Biochemist: A phenylalanine on a helix stands out in this site, beside a stretch of strands rich in charged and polar residues. It belongs to our target, a ferrous iron transporter FeoA-like domain-containing protein, and the binder is an antibody Fv.

The target sequence is: MDKNLISHLQEGETATIAALHGGCVFQNRLRGFGITEGKKVRMVAKHPLSGPLVLEVEHRQVTIGRGMAQKIKVTRES

The starting design is: VH: EVTLKESGPALVKPTQTLTLTCTFSGFSPGIRVLSDGWIRQPPGKALEWLANISRRDSKFYNPSLKNRLTISKDTSKNQVVLTMTNMDPVDTATYYCARTLLGIFAVWGQGTMVTVSS VL: DIQMTQSPSSLSASVGDRVTITCLASEDIDGFLAWYQQKPGKAPKLLIYAADNLHSGVPSRFSGSGSGTDYTLTISSLQPEDFATYYCQQDLITPFTFGGGTKVEIK

Modelled complex:
Amino acid sequence: MDKNLISHLQEGETATIAALHGGCVFQNRLRGFGITEGKKVRMVAKHPLSGPLVLEVEHRQVTIGRGMAQKIKVTRES
Amino acid sequence: EVTLKESGPALVKPTQTLTLTCTFSGFSPGIRVLSDGWIRQPPGKALEWLANISRRDSKFYNPSLKNRLTISKDTSKNQVVLTMTNMDPVDTATYYCARTLLGIFAVWGQGTMVTVSS
Amino acid sequence: DIQMTQSPSSLSASVGDRVTITCLASEDIDGFLAWYQQKPGKAPKLLIYAADNLHSGVPSRFSGSGSGTDYTLTISSLQPEDFATYYCQQDLITPFTFGGGTKVEIK
């Protein structure tokens, strides 16, 4: 279990995007949303039954599914 | 059941600042509120999203209007407030507040018509 | 920003007809698509969310389908109370954007 996945953030928790996995096309799509290594992300809402995640990134609200979330790693702030 | 009601002036002069208040009444214990927002609709035209504010105070604005918009909450009064500066006749519209679940607008107020005219 | 294009802009149909309205997103929105009904002088009402999920209290004659960029709202048997304008909306990323609307008129 990778505890540094973005899906493990709690609501209101802020972290830094550490790595994007997957192929180049998938990663470029995430970067288009502002999900880029070194950027801050905040968990706005998290559906408790493996539903979509709602994030704040670069002053935008972005909704991502859990499949996409599995490919995003973060560094959590203590 | 939660109901929403918009309040504010019906007539505003050009360059003035509009302040709209959305008041929530009723109770929805089984519904998790993710955020509240504002949408407007000029007469006979399509809907335009303005702003959202989340439960934990994350704020999101339409970029075409972001320098003119401020959204805030007053939890003690069960209210969400939208302020829009430098009003122009093209801003004449019905303004709705709405409550969102996962980015969709599930519950809407009745709307309030705001006319911007000399 | 993601543009949403609805077609047709208006249509006329008879009670009992099957009506289909389409919504095209300028990029893949991963099924994060809602449909609203708006009757004259009234606020919009949510019909469908997440492309194909019927909102509580909405009649089963309404259904949604689609994926990627292409989405469809279907009314299987048009009723007199379905005279309204219908809007799609993407909720993938802000700014949230709506289609231009489809006005459904009863012949």

Structural biologist: The structures and rankings all come from prediction, with no binding measured at the bench. Numbering runs sequentially along each chain rather than following an antibody scheme.

Biochemist: What does heavy-chain F60R, in CDR-H2, do?

Structural biologist: It ranks far worse than the starting design. Heavy-chain Phe60 lies against the target's Glu56, His59, Arg60 and Gln61, whereas the arginine variant cannot be placed reliably. Losing the ring probably removes important packing.

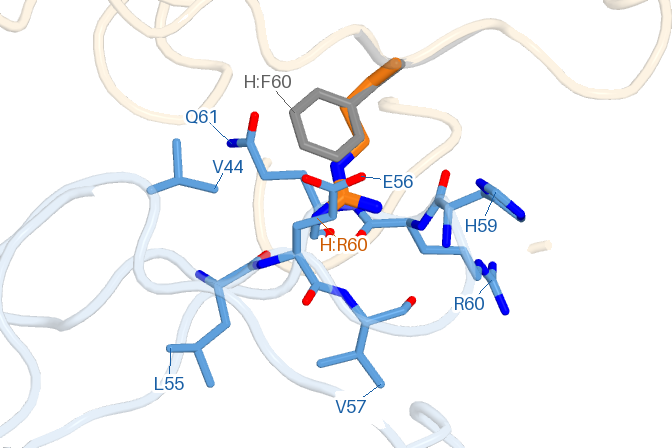
Heavy-chain F60R is overlaid on the earlier pose near target Glu56, Arg60 and Gln61, with the old side chain gray, the new one orange and target residues blue. Each close-up shows one of several predicted models, with close polar atoms joined by dashes; the text goes by what most predictions agree on, which may be fewer bonds.

Biochemist: And heavy-chain G30S, in CDR-H1?

Structural biologist: The ranking hardly moves. Neither residue makes a consistent target contact. Heavy-chain Phe60 loses touch with the target's His59, apparently at little cost, and the starting design stays.

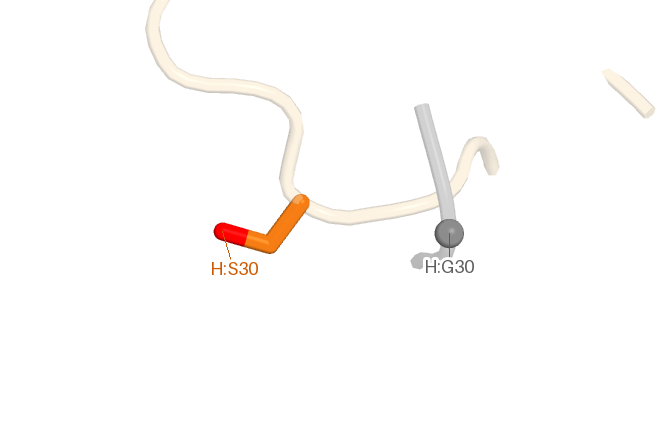
Heavy-chain G30S is shown with the old binder overlaid on the new pose.

Biochemist: How does light-chain I93F fare in CDR-L3?

Structural biologist: It ranks far worse. Light-chain Ile93 nestles against the target's Phe33, that helical phenylalanine, along with Arg60 and Val62. The variant's placement is uncertain, so I can only infer that the ring is too bulky there.

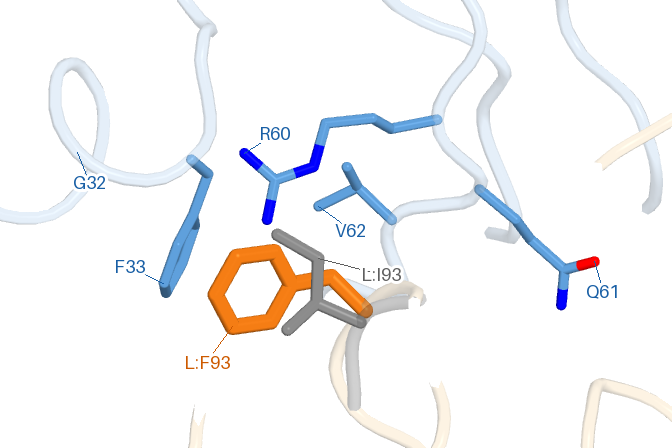
Light-chain I93F appears beside target Phe33, Arg60 and Val62.

Biochemist: What about heavy-chain R56S, in CDR-H2?

Structural biologist: It ranks about the same and isn't kept. Serine retains the backbone hydrogen bond to the target's Arg42 but gives up arginine's packing against Glu11, while heavy-chain Phe60 picks up target Val44. The arginine side chain seems dispensable.

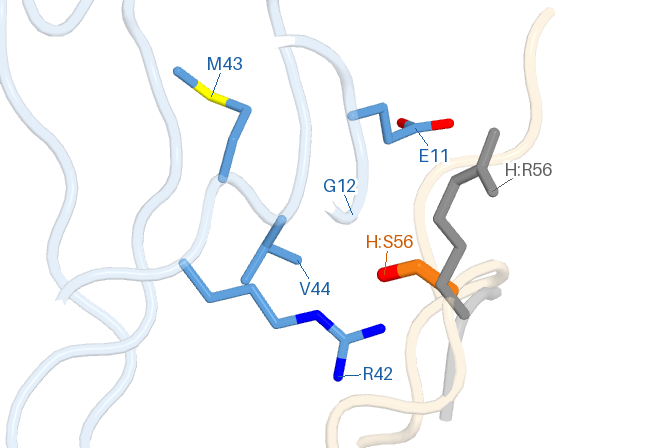
Heavy-chain R56S appears with target Glu11, Arg42 and Val44.

Biochemist: And heavy-chain R56L?

Structural biologist: That ranks better and becomes the running best. Like arginine, leucine rests against the target's Glu11 and makes the backbone hydrogen bond to Arg42, so the contacts don't explain the gain. Perhaps it helps to keep the packing while shedding a positive charge near Arg42; serine does only the latter.

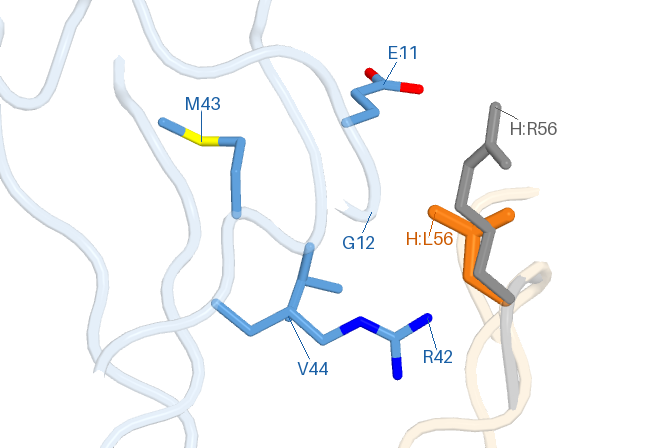
Heavy-chain R56L appears with target Glu11, Arg42 and Val44.

Biochemist: With that leucine carried forward, what does light-chain T94S do in CDR-L3?

Structural biologist: The variant ranks worse. Serine preserves both hydrogen bonds to the backbone of the target's Gln61 but loses threonine's packing against that residue. Although light-chain Phe96 now touches Gln61, it apparently cannot replace the missing methyl group.

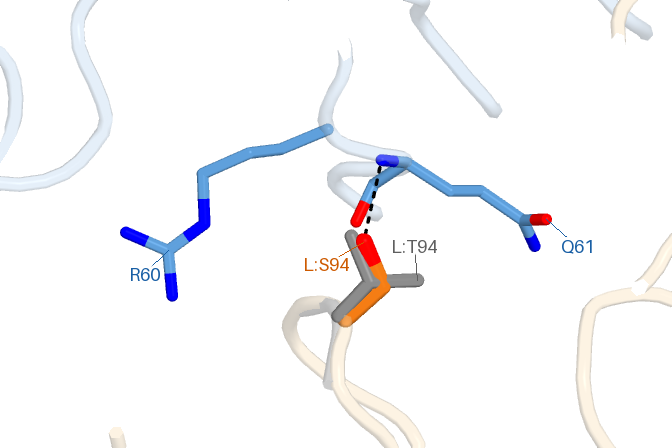
Light-chain T94S is drawn beside target Arg60 and Gln61.

Biochemist: In the same loop, what comes of light-chain L92V?

Structural biologist: A far worse ranking. Leucine contacts the target's Phe33 and forms a backbone-to-backbone hydrogen bond with Thr63. Valine loses both and leans on target Arg29 instead. Its shorter side chain, branched close to the backbone, may fit this spot poorly.

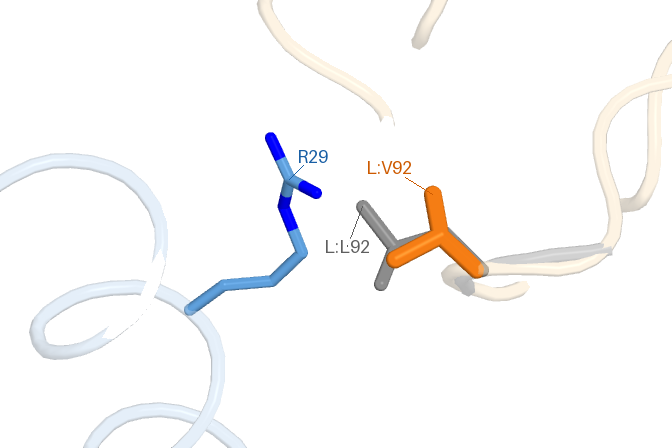
Light-chain L92V is shown near target Arg29, with the old binder overlaid on the new pose.

Biochemist: How about heavy-chain L56D?

Structural biologist: It ranks worse than the running best. Aspartate forms a salt bridge with the target's Arg42, but the backbone hydrogen bond to that residue and the packing on Glu11 disappear. Heavy-chain Ser58 also loses its hydrogen bond to target Glu56. The new charge pair seems not to repay those losses.

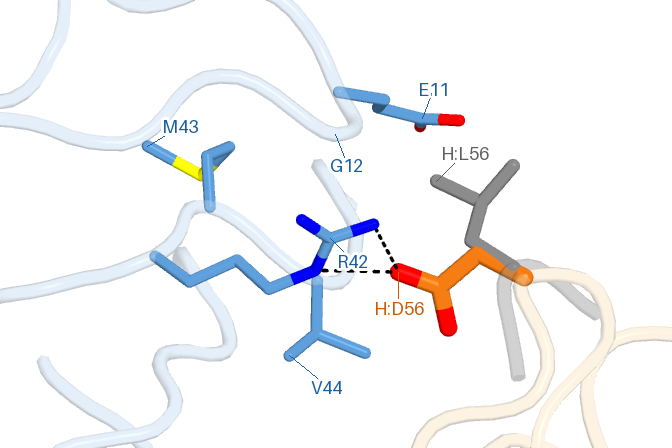
Heavy-chain L56D is drawn with target Glu11 and Arg42.

Biochemist: What happens with light-chain P95R, in CDR-L3?

Structural biologist: It ranks far worse. Neither residue holds a steady target contact, and the variant even adds packing, heavy-chain Leu56 on target Val44 and light-chain Phe32 on target Ile64. The contacts leave the drop unexplained, though proline may hold the loop in shape.

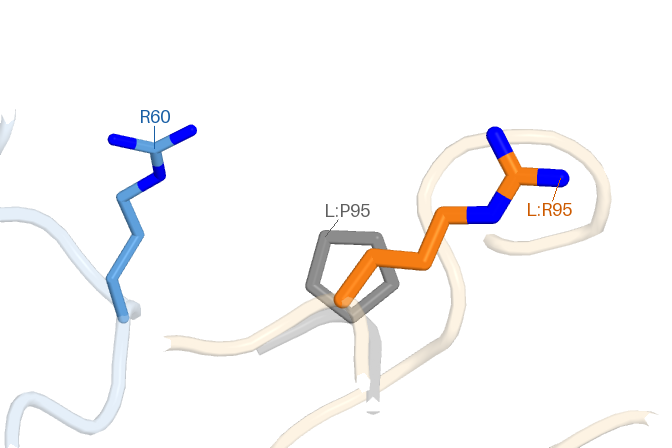
Light-chain P95R appears near target Arg60.

Biochemist: And heavy-chain F60L?

Structural biologist: This too ranks far worse. Leucine still reaches the target's Glu56, Arg60 and Gln61, but heavy-chain Leu56 and Ser58 lose their hydrogen bonds to target Arg42. The broad, flat ring may help seat the whole of CDR-H2.

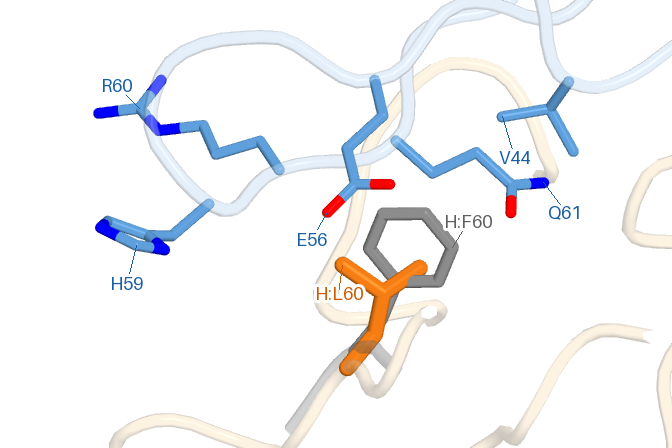
Heavy-chain F60L is shown against target Glu56, Arg60 and Gln61.

Biochemist: Where does light-chain I29T, in CDR-L1, land?

Structural biologist: Roughly level with the running best, which stays. Both residues only graze the target's Arg29, so the added polarity probably matters little to the interface.

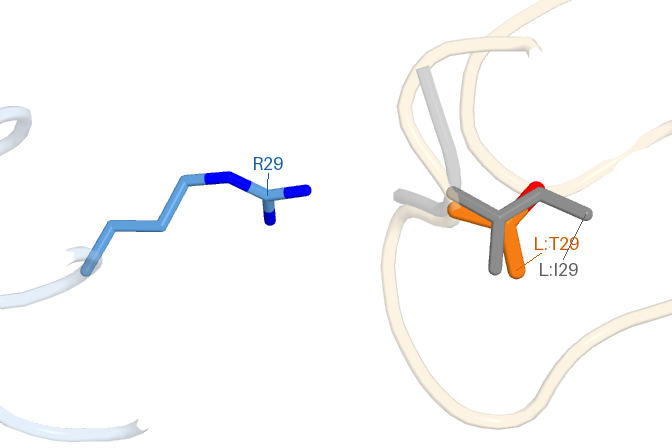
Light-chain I29T appears near target Arg29.

Biochemist: What about light-chain F32Y, also in CDR-L1?

Structural biologist: It ranks better and joins heavy-chain Leu56 in the running best. Either ring lies against the target's Pro52 and Thr63, while the variant loses the salt bridge from light-chain Asp28 to target Arg29. The hydroxyl may suit the nearby polar backbone, but no new contact accounts for the gain.

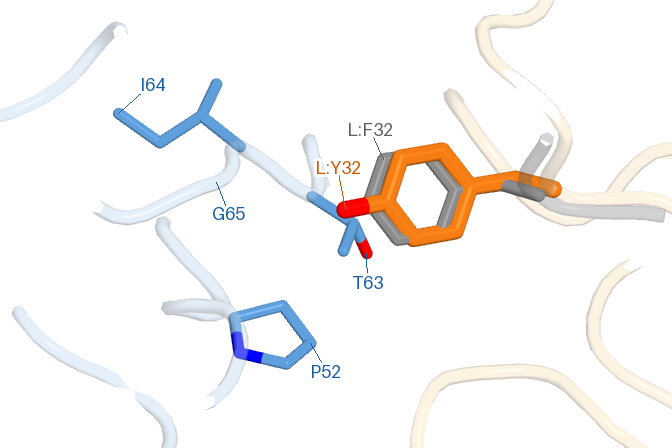
Light-chain F32Y is drawn with target Pro52, Thr63, Ile64 and Gly65.

Biochemist: How does light-chain L92V behave on this background?

Structural biologist: Again it ranks far worse. This time valine keeps leucine's contacts with the target's Phe33 and Thr63. Light-chain Asp28 regains its salt bridge to target Arg29, light-chain Asp30 packs against that arginine, and light-chain Tyr32 hydrogen-bonds to the backbone of target Gly65. Lost contacts therefore cannot explain both results; leucine's shape may simply fit better.

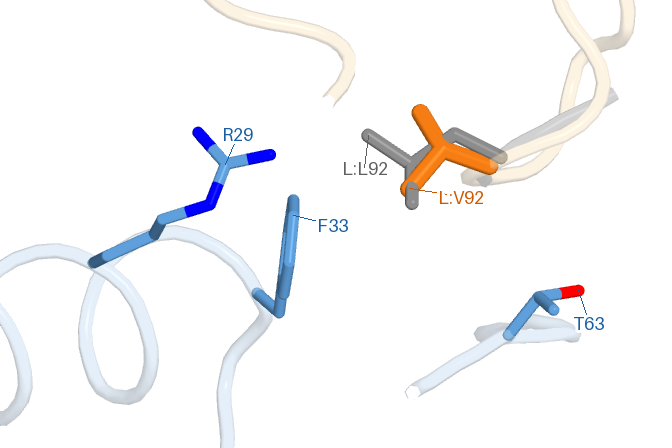
Light-chain L92V appears among target Arg29, Phe33 and Thr63.

Biochemist: And light-chain D91N, in CDR-L3?

Structural biologist: That mutation ranks worse. Aspartate only brushes the target's Thr63, whereas asparagine makes a backbone hydrogen bond to it, and the salt bridge between light-chain Asp28 and target Arg29 returns. Those gains offer no reason for the decline.

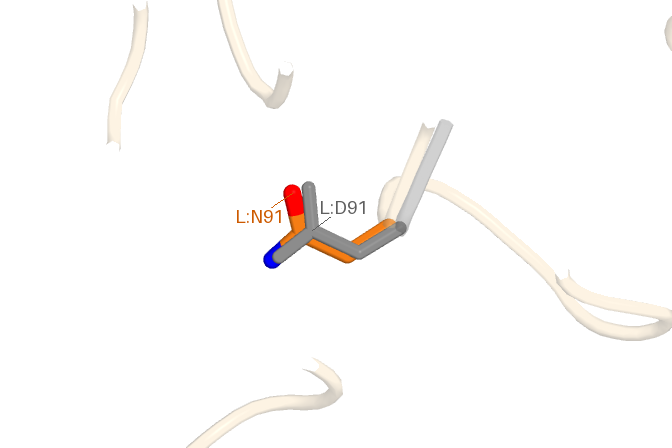
Light-chain D91N is shown with no target residue close enough to draw.

Biochemist: What does heavy-chain F60H give?

Structural biologist: A variant that ranks far worse. Histidine keeps the packing against the target's Glu56, Arg60 and Gln61 and adds a hydrogen bond to Glu56, but light-chain Tyr32 loses contact with target Pro52. Taken with arginine and leucine, this suggests a need for a large, nonpolar aromatic ring.

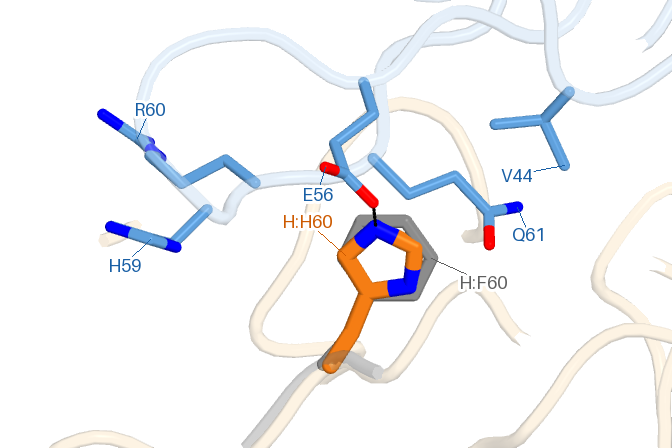
Heavy-chain F60H is shown against target Glu56, Arg60 and Gln61.

Biochemist: How does heavy-chain D57S fare in CDR-H2?

Structural biologist: Its ranking is essentially unchanged, and it isn't adopted. Aspartate scarcely reaches the target's Arg42 and serine has no lasting contact, so there seems little to lose.

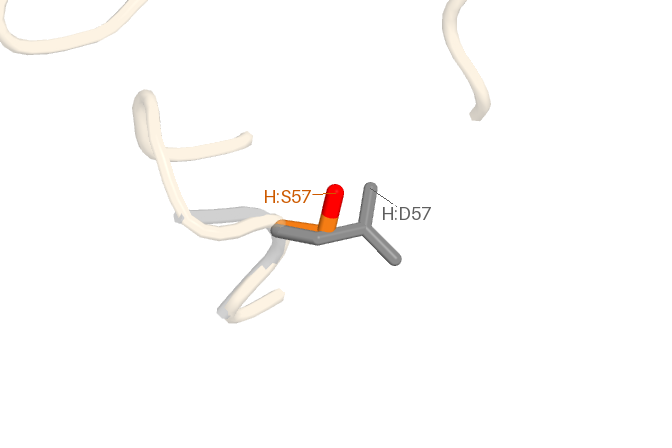
Heavy-chain D57S is shown with no target residue close enough to draw.

Biochemist: Which design is best overall?

Structural biologist: The one carrying heavy-chain R56L + light-chain F32Y. It ranks far better than the start, and its interface is predicted with confidence.

Its sequence is: VH: EVTLKESGPALVKPTQTLTLTCTFSGFSPGIRVLSDGWIRQPPGKALEWLANISRLDSKFYNPSLKNRLTISKDTSKNQVVLTMTNMDPVDTATYYCARTLLGIFAVWGQGTMVTVSS VL: DIQMTQSPSSLSASVGDRVTITCLASEDIDGYLAWYQQKPGKAPKLLIYAADNLHSGVPSRFSGSGSGTDYTLTISSLQPEDFATYYCQQDLITPFTFGGGTKVEIK

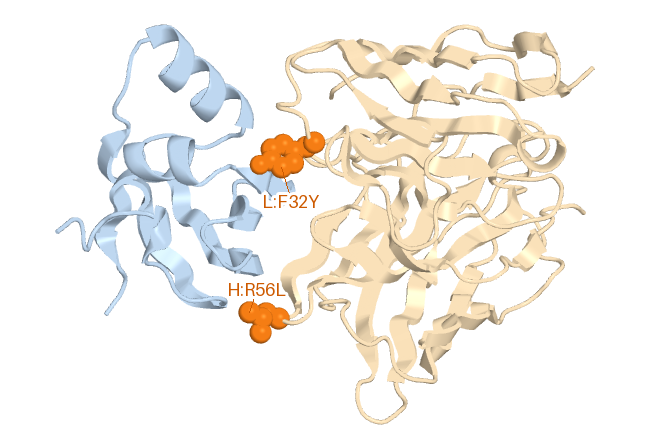
The whole final complex has the target pale blue and the binder pale orange, with the side chains from heavy-chain R56L + light-chain F32Y as orange spheres.

Biochemist: So what does this target want from a binder?

Structural biologist: The predictions favor a CDR-L3 that pairs its backbone with the target's strand at Gln61 and Thr63 and brings closely fitting side chains. That means light-chain Leu92 and Ile93 against target Phe33, and light-chain Thr94 against Gln61, with light-chain Asp91 and Pro95 retained on either side. They also favor two aromatic rings: heavy-chain Phe60 across the target's Glu56, Arg60 and Gln61, and light-chain Tyr32 over its Pro52 and Thr63. At heavy-chain position 56, leucine outranks the charged and small polar residues tried.

Around that core, heavy-chain Arg32 and Arg55 form salt bridges with target Glu11, heavy-chain Ser58 hydrogen-bonds to target Arg42 and Glu56, and heavy-chain Leu102 covers target His47 and Val54, though no variant tests those binder positions.

The predictions argue against replacing heavy-chain Phe60, resizing the CDR-L3 contact residues or removing that loop's proline. They also discourage trading nonpolar packing for an extra hydrogen bond or salt bridge, since even on this charged surface, shape appears to count for more.